The binder covers a largely helical face of ClpS, the ATP-dependent Clp protease adaptor from Pseudonocardiaceae, together with the loops at its edge. This surface mixes aliphatic and aromatic side chains with polar groups.

The target sequence is: MKDEMGWRVVVRDDDVTTVHLVAYVLHLVCELPLPAAVDLMWQVHTRGEAEVDRFAGRHEAERLVARLQGYGLHGMVRAA

The starting design, an 80-residue helical minibinder, is: MRRLYERYLREFRRAIEEGDLEAAALVYVFAVMRLLEGGADELAEEFYERSLELSGDEDLRREIRRTYRQARRLVARERA

In silico complex, binder last:
Amino acid sequence: MKDEMGWRVVVRDDDVTTVHLVAYVLHLVCELPLPAAVDLMWQVHTRGEAEVDRFAGRHEAERLVARLQGYGLHGMVRAA
Amino acid sequence: MRRLYERYLREFRRAIEEGDLEAAALVYVFAVMRLLEGGADELAEEFYERSLELSGDEDLRREIRRTYRQARRLVARERA
């Protein structure tokens, strides 16, 4: 049981944002190393969604989702 | 901003010459976003036009056009 994991931030494929713009946003906003951002971008493209980060507090996850949505990405919070 | 433009253009040309279309698309998106976010709109448009001229791949050309439109929307929204 891993209840300590908290809250997941997930990005879904939106069919509008180009894959490389998704990678750029993940790199800058989620502060992911570029190789990881590219990998997650391909997961979003091929699987329809990917987990991009986790937080202990829900507010932290919601703040990241708000930033992602400001860039036009379909971000959401899910319980781990 | 002229130095940033020249650096990215060299990197874009190199990626095209190597046939690495994913690298070319990533260099392109970083270049136009950095230039637009820096207020160098004329240089960003020049980079867009030069990138189209250098690309022979139809999928990459489509990516370049779609990304430019999206990038301009994002930056315009941030400036509002």
């Amino acid at each position: 049981m891993k209840d300590e994991m908290g809250w997941r931030v997930v990005v879904r494929d939106d069919d509008v944002t180009t894959v490389h713009l998704v990678a750029y946003v993940l790199h800058l906003v989620c502060e992911l190393p570029l190789p990881a951002a590219v990998d997650l971008m391909w997961q979003v493209h091929t699987r329809g969604e990917a987990e991009v980060d986790r937080f202990a507090g829900r507010h932290e996850a919601e703040r990241l989702v708000a930033r992602l949505q400001g860039y036009g990405l379909h971000g959401m919070v899910r319980a781990a | 901003m002229r130095r940033l433009y020249e650096r990215y253009l060299r990197e874009f040309r190199r990626a095209i010459e190597e046939g690495d279309l994913e690298a070319a698309a990533l260099v392109y998106v970083f270049a136009v976003m950095r230039l637009l976010e820096g207020g160098a709109d004329e240089l960003a448009e020049e980079f867009y036009e030069r990138s189209l001229e250098l690309s022979g791949d139809e999928d990459l050309r489509r990516e370049i056009r779609r990304t430019y439109r999206q990038a301009r929307r994002l930056v315009a929204r941030e400036r509002a």

All structures and effects on binding come from computation, and none is measured. Each candidate is made by mutating the incumbent, the best binder design so far, and is judged against it.

The first candidate carries E78L in helix 4. The original glutamate has no assignable contacts, because the starting design cannot be placed reliably on the target. The mutation is predicted to be helpful, and the candidate becomes the incumbent. Leu78 rests against the target's Tyr71, whose ring probably suits a nonpolar neighbor better than a carboxylate.

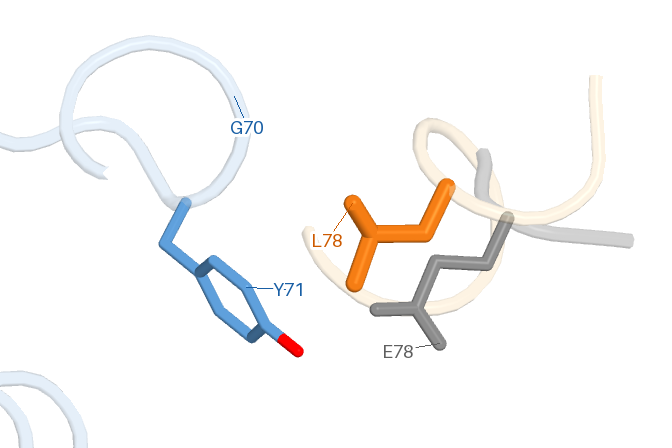
E78L beside target Gly70 and Tyr71, with the old side chain in gray, the new one in orange and target residues in blue. These views use one predicted model apiece and draw its polar contacts as dashes; the description keeps to bonds found in a majority of the models.

M33F replaces a helix 2 methionine that lies against the target's Leu21 and Tyr24. The predicted effect is strongly negative. No dependable arrangement of the complex emerges, so the new contacts are unknown, but a rigid ring may not fit where a flexible chain does.

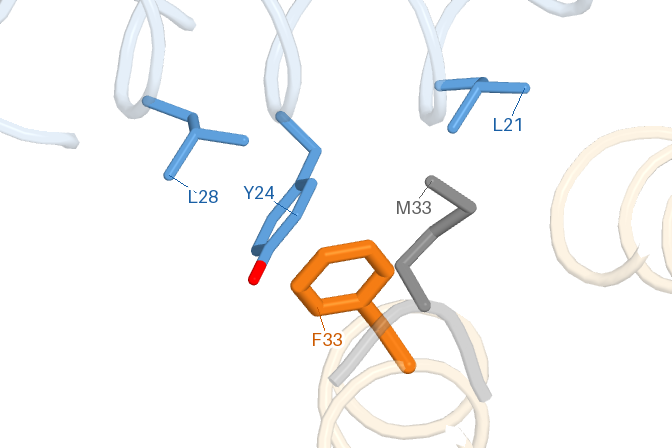
M33F with target Leu21, Tyr24 and Leu28.

The next candidate combines E22N and L74I. In the incumbent, Glu22 hydrogen bonds to target His20, and Leu74 meets target Tyr71. The calculation favors the pair, and both are carried forward. Asn22 only grazes the histidine, while Ile74 keeps the tyrosine and adds target Leu21. Elsewhere, binder Met33, Gln70 and Leu78 gain packing with target Tyr71, Leu21 and Gly70, respectively, while binder Leu26 and Glu63 lose packing with target Val38 and His20. A fuller nonpolar cluster may explain the gain, although neither mutation can be credited alone.

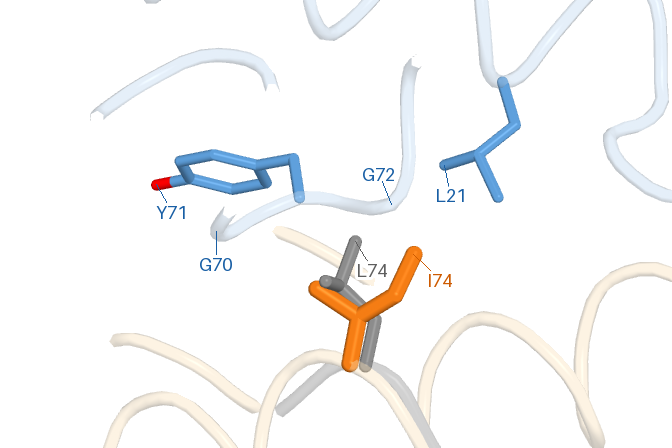
L74I with target Leu21, Gly70, Tyr71 and Gly72.

Q70D alters a helix 4 glutamine that hydrogen bonds to the target backbone at Val16 and Thr18 and lies against target Val16, Thr17 and Leu21. It is predicted to be harmful. Asp70 makes only marginal contact and neither bond. The likely cause is that a carboxylate, unlike an amide, cannot donate a hydrogen bond and is costly to withdraw from water.

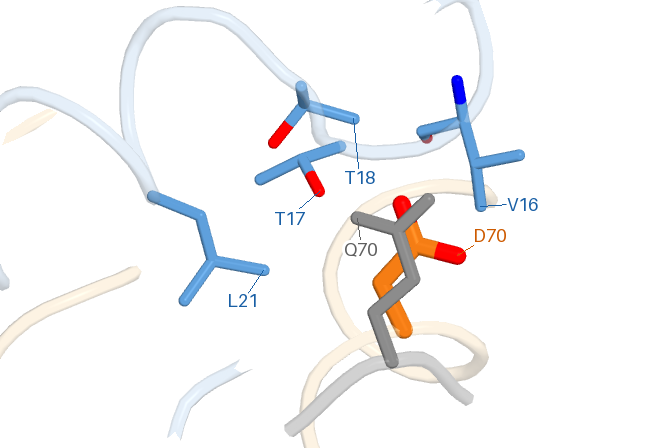
Q70D with target Val16, Thr17, Thr18 and Leu21.

T67N and R77Y are made together in helix 4, where Thr67 hydrogen bonds to target Thr18 and Arg77 brushes target Gln69, Gly70 and Gly72. This candidate is disfavored by the calculation. Asn67 keeps the bond and adds packing, Tyr77 meets target Gly70, and binder Phe30 and Glu37 gain packing as well. However, binder Val29 leaves target Tyr24, and binder Glu63 loses both its contact with target Thr18 and its bond to target His20. These losses may outweigh the gains, but cannot be assigned to either mutation.

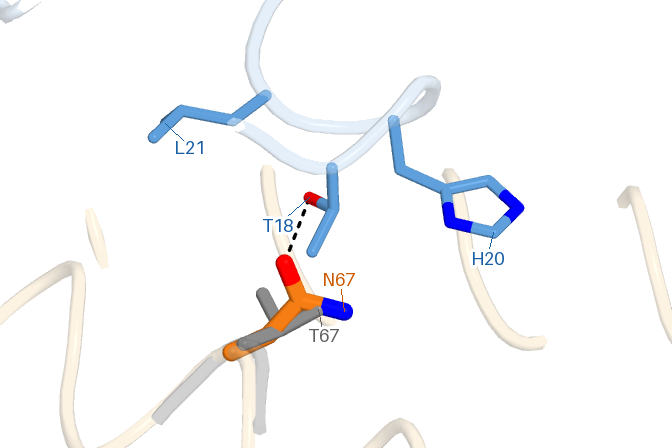
T67N with target Thr18, His20 and Leu21.

N22Y enlarges a helix 2 residue that only skims target His20. Its predicted effect is negative. Tyr22 packs against target His20 and Trp42, and binder Glu63 regains packing with the histidine, while binder Gln70 loses packing with target Val16. The contacts offer no clear explanation, and show that added packing need not improve a prediction.

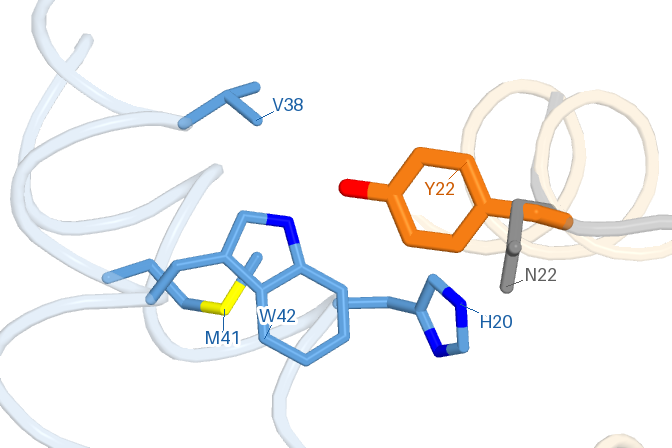
N22Y with target His20, Val38, Met41 and Trp42.

Q70N shortens the glutamine that bonds to the backbone of target Val16 and Thr18. The mutation is predicted to be harmless, with no clear advantage, so the incumbent keeps Gln70. Asn70 preserves both bonds and the packing with target Val16 and Leu21, though not Thr17. Since the similarly sized aspartate is disfavored, the amide appears to matter more than the length.

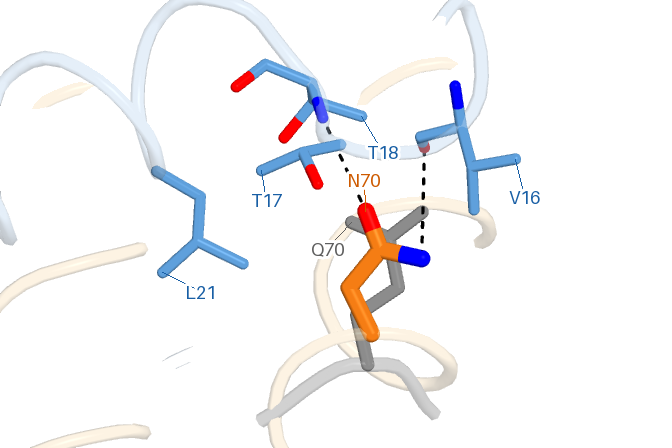
Q70N with target Val16, Thr17, Thr18 and Leu21.

In helix 2, L26V changes a leucine that rests on target His20. The calculation disfavors it. Val26 makes only glancing contact with target His20 and Leu34, suggesting that a shorter side chain, branched close to the backbone, cannot reproduce leucine's fit.

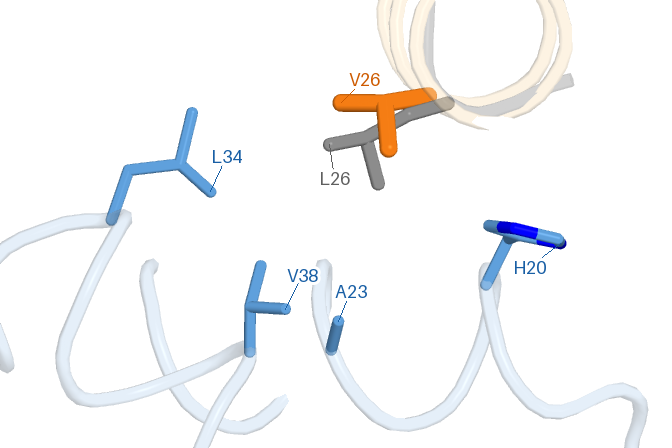
L26V with target His20, Ala23, Leu34 and Val38.

Farther along that helix, E37V replaces a glutamate that hydrogen bonds to target Tyr24 and Tyr71. The change is predicted to be harmful. Val37 has no lasting contact with the target. A carboxylate can accept bonds from both tyrosine hydroxyls, and losing that bridge is the probable cost.

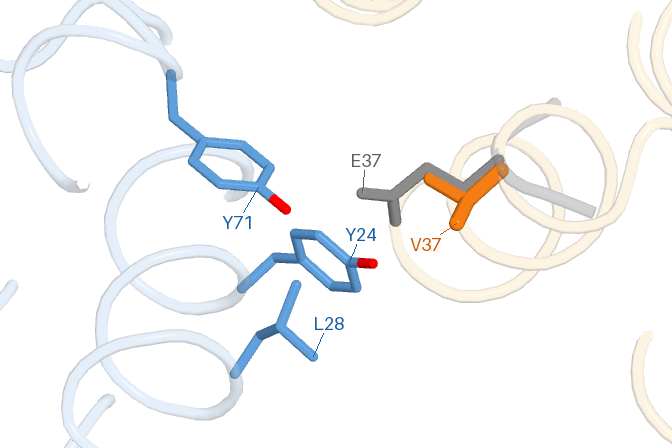
E37V with target Tyr24, Leu28 and Tyr71.

Another candidate pairs A25I with R77D. Binder Ala25 sits against target His20, while Arg77 lightly touches the target around Gly70. Together they have a negative predicted effect. Ile25 still meets the histidine, Asp77 makes no persistent contact, and binder Glu63 loses its bond to target His20. Added bulk may disturb the histidine, although the charge reversal could also contribute.

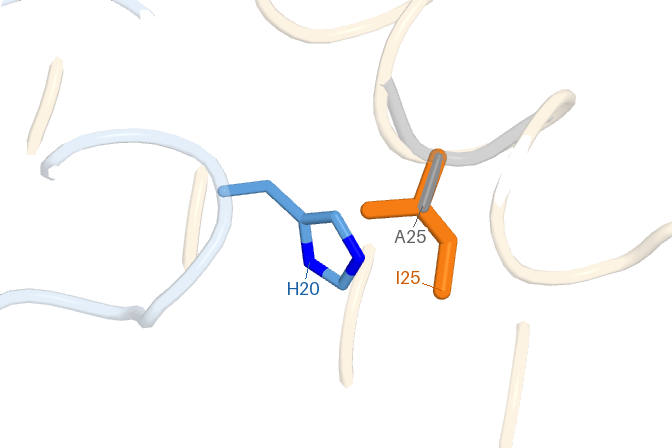
A25I with target His20.

L43E and Q70K change, respectively, a helix 3 leucine with no stable target contact and the glutamine bonded to the target's loop backbone. The combination is disfavored by the calculation. Glu43 stays out of the interface, and Lys70 lies against target Val16 and Leu21 without either backbone bond. This fits a preference for an amide at position 70, though an effect of L43E on the binder's fold cannot be excluded.

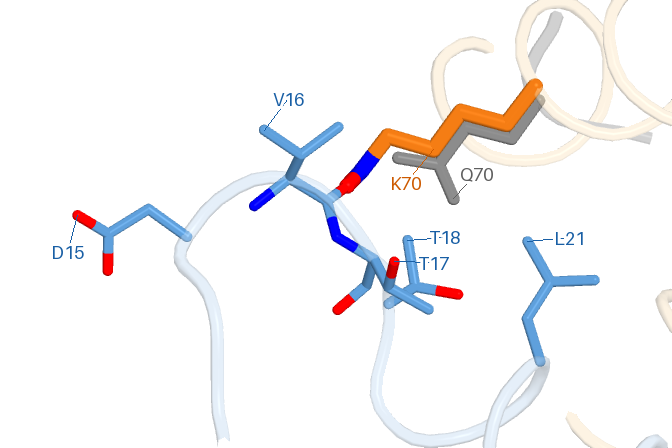
Q70K with target Asp15, Val16, Thr17, Thr18 and Leu21.

E63N replaces a helix 4 glutamate that touches target Thr18 and hydrogen bonds to target His20. The predicted effect is positive, and this candidate takes over as incumbent. Asn63 keeps the bond and gives up the threonine contact, so its contacts alone do not explain the gain. A shorter, neutral side chain may form the bond at a lower cost in flexibility and desolvation.

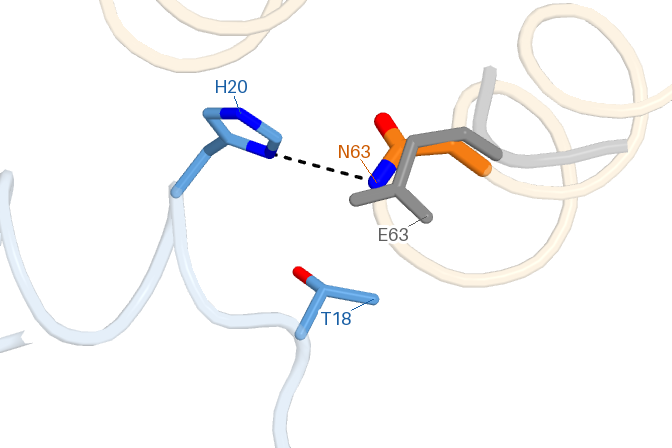
E63N with target Thr18 and His20.

N22H and I74Q are applied to this new incumbent, in which Asn22 hydrogen bonds to target His20 and Ile74 contacts target Leu21 and Tyr71. The pair is predicted to be very harmful. Yet His22 keeps the bond and reaches target Trp42, while Gln74 keeps both partners and adds a bond to the tyrosine's backbone. The contacts do not account for the result. A polar amide may be costly in a nonpolar cluster, or a ring at position 22 may be unwelcome, as N22Y suggests.

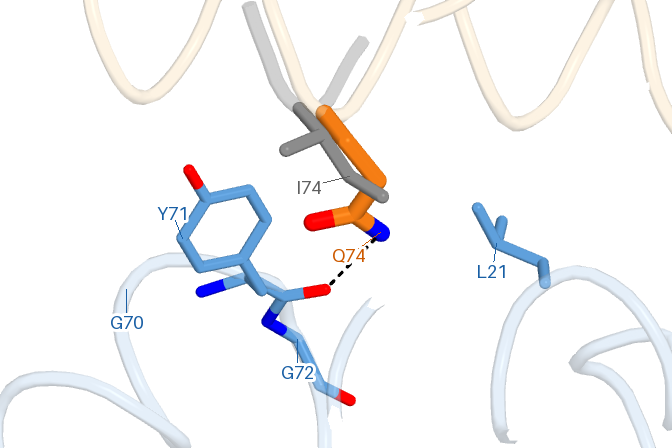
I74Q with target Leu21, Gly70, Tyr71 and Gly72.

L78A trims the leucine that covers target Gly70 and Tyr71. The calculation disfavors the mutation. Ala78 no longer holds any contact with the target, implying that nonpolar character is useful here only with sufficient reach.

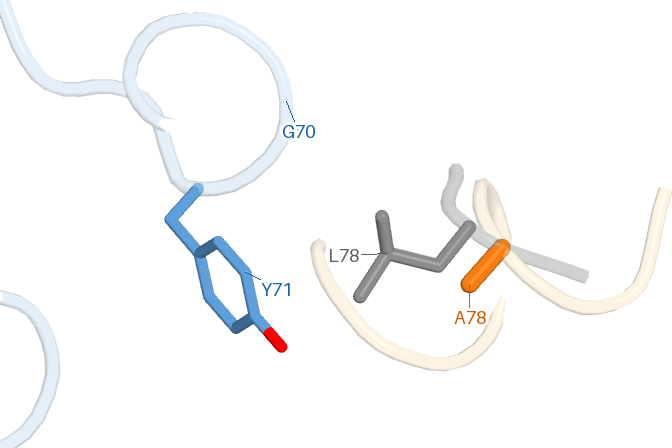
L78A with target Gly70 and Tyr71.

A25Y and L26F put aromatic rings at adjacent binder positions, both in contact with target His20. Their predicted effect is strongly negative. Both rings meet the histidine, Phe26 adds target Ala23, and further packing appears along helix 2. However, binder Asn63 loses its bond to target His20, binder Arg66 loses its bond to the backbone of target Val16, and binder Val29 parts from target Tyr24. The combined bulk plausibly shifts the binder out of position.

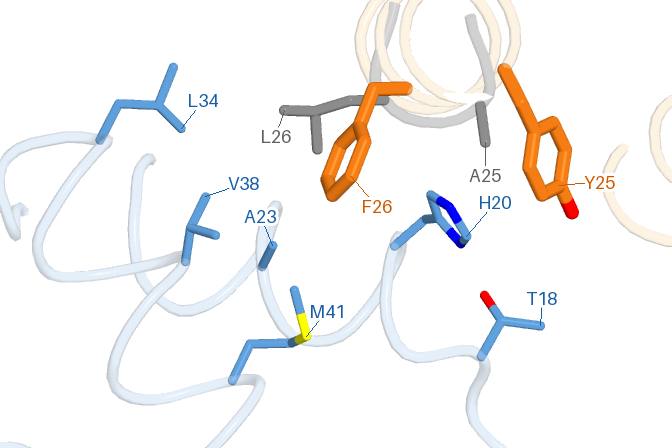
A25Y and L26F with target Thr18, His20, Ala23, Leu34, Val38 and Met41.

M33W returns to the methionine, which now touches target Leu21, Tyr24 and Tyr71. It is heavily disfavored by the calculation. As with phenylalanine, the binder cannot be positioned with confidence, strengthening the inference that this site accommodates a slender, flexible chain better than a ring.

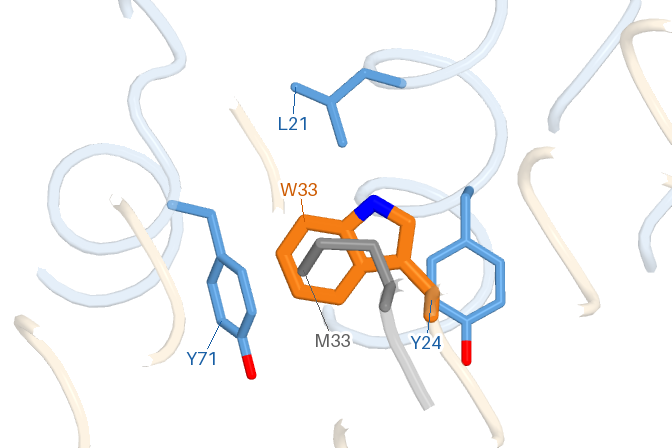
M33W with target Leu21, Tyr24 and Tyr71.

R34Q alters a helix 2 arginine in faint contact with target Tyr24 and His27. The predicted effect is essentially neutral, and the incumbent stands. Gln34 just grazes the tyrosine, so neither side chain seems to contribute much.

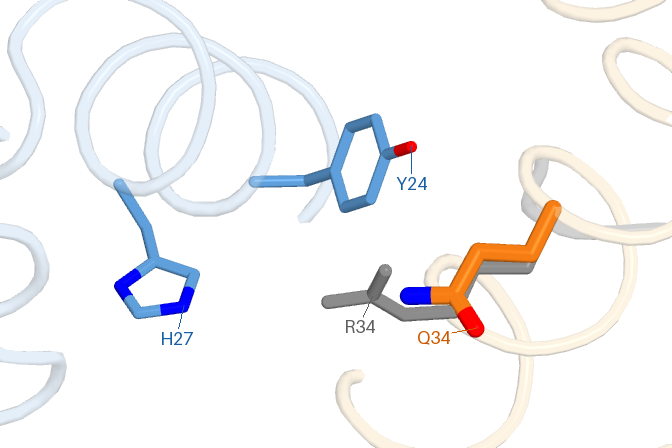
R34Q with target Tyr24 and His27.

L26I exchanges the leucine resting on target His20 for its isomer. The mutation is predicted to be harmful. Ile26 retains that contact, leaving the cause uncertain. Isoleucine and valine both branch at the beta carbon, however, which suggests that leucine's shape or its greater helix propensity matters.

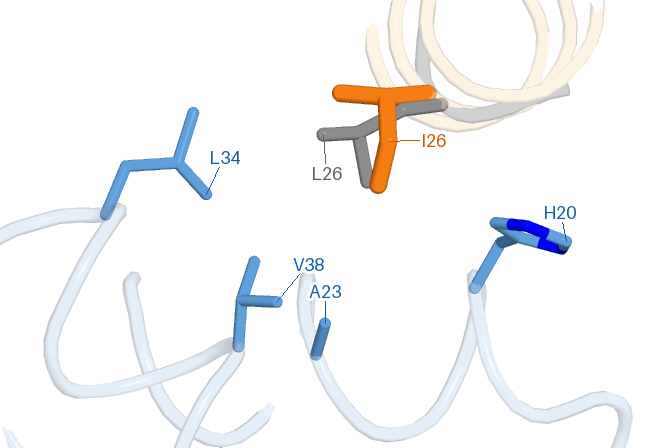
L26I with target His20, Ala23, Leu34 and Val38.

The best design overall is the incumbent carrying E22N, E63N, L74I and E78L. The calculation strongly favors it over the starting design, and its interface is predicted with confidence.

Its sequence is: MRRLYERYLREFRRAIEEGDLNAAALVYVFAVMRLLEGGADELAEEFYERSLELSGDEDLRRNIRRTYRQARRIVARLRA

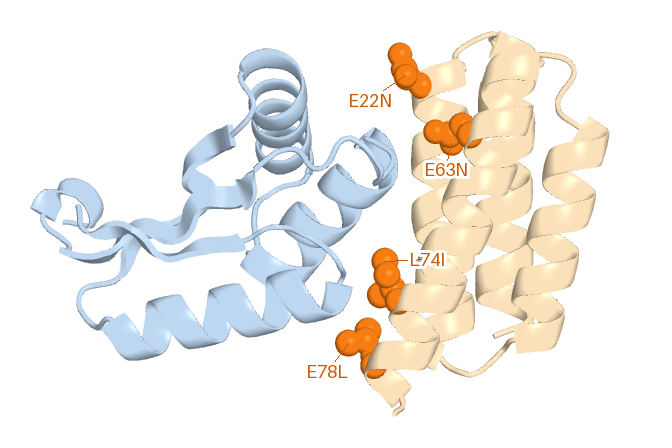
The final complex, with the target in pale blue, the binder in pale orange and the side chains that differ from the start as orange spheres.

The predictions favor a binder whose helices 2 and 4 fit nonpolar side chains around target Leu21, Tyr24 and Tyr71. The binder supplies a flexible Met33, an aliphatic Ile74 and a Leu78 long enough to reach the surface. Its Val29 and Phe30 extend this packing, although neither is varied.

Around this core, the preferred polar groups are a carboxylate at binder position 37 to bridge the two target tyrosines, an amide at 70 to engage the loop backbone, and asparagine rather than glutamate at 63 to bond to target His20. Binder Arg66 and Thr67 add bonds to the loop, while binder Asn22, Ala25 and Leu26 complete the histidine's surroundings.

The calculation disfavors aromatic rings at binder position 33, tyrosine at 22, beta branching at 26, valine at 37, aspartate at 70, and alanine or glutamate at 78. Bulk at 25, lysine at 70 and a polar residue at 74 also appear unfavorable, though only on the evidence of paired mutations. Across this surface, the predictions favor well-matched shape and hydrogen bonding over simply adding contacts.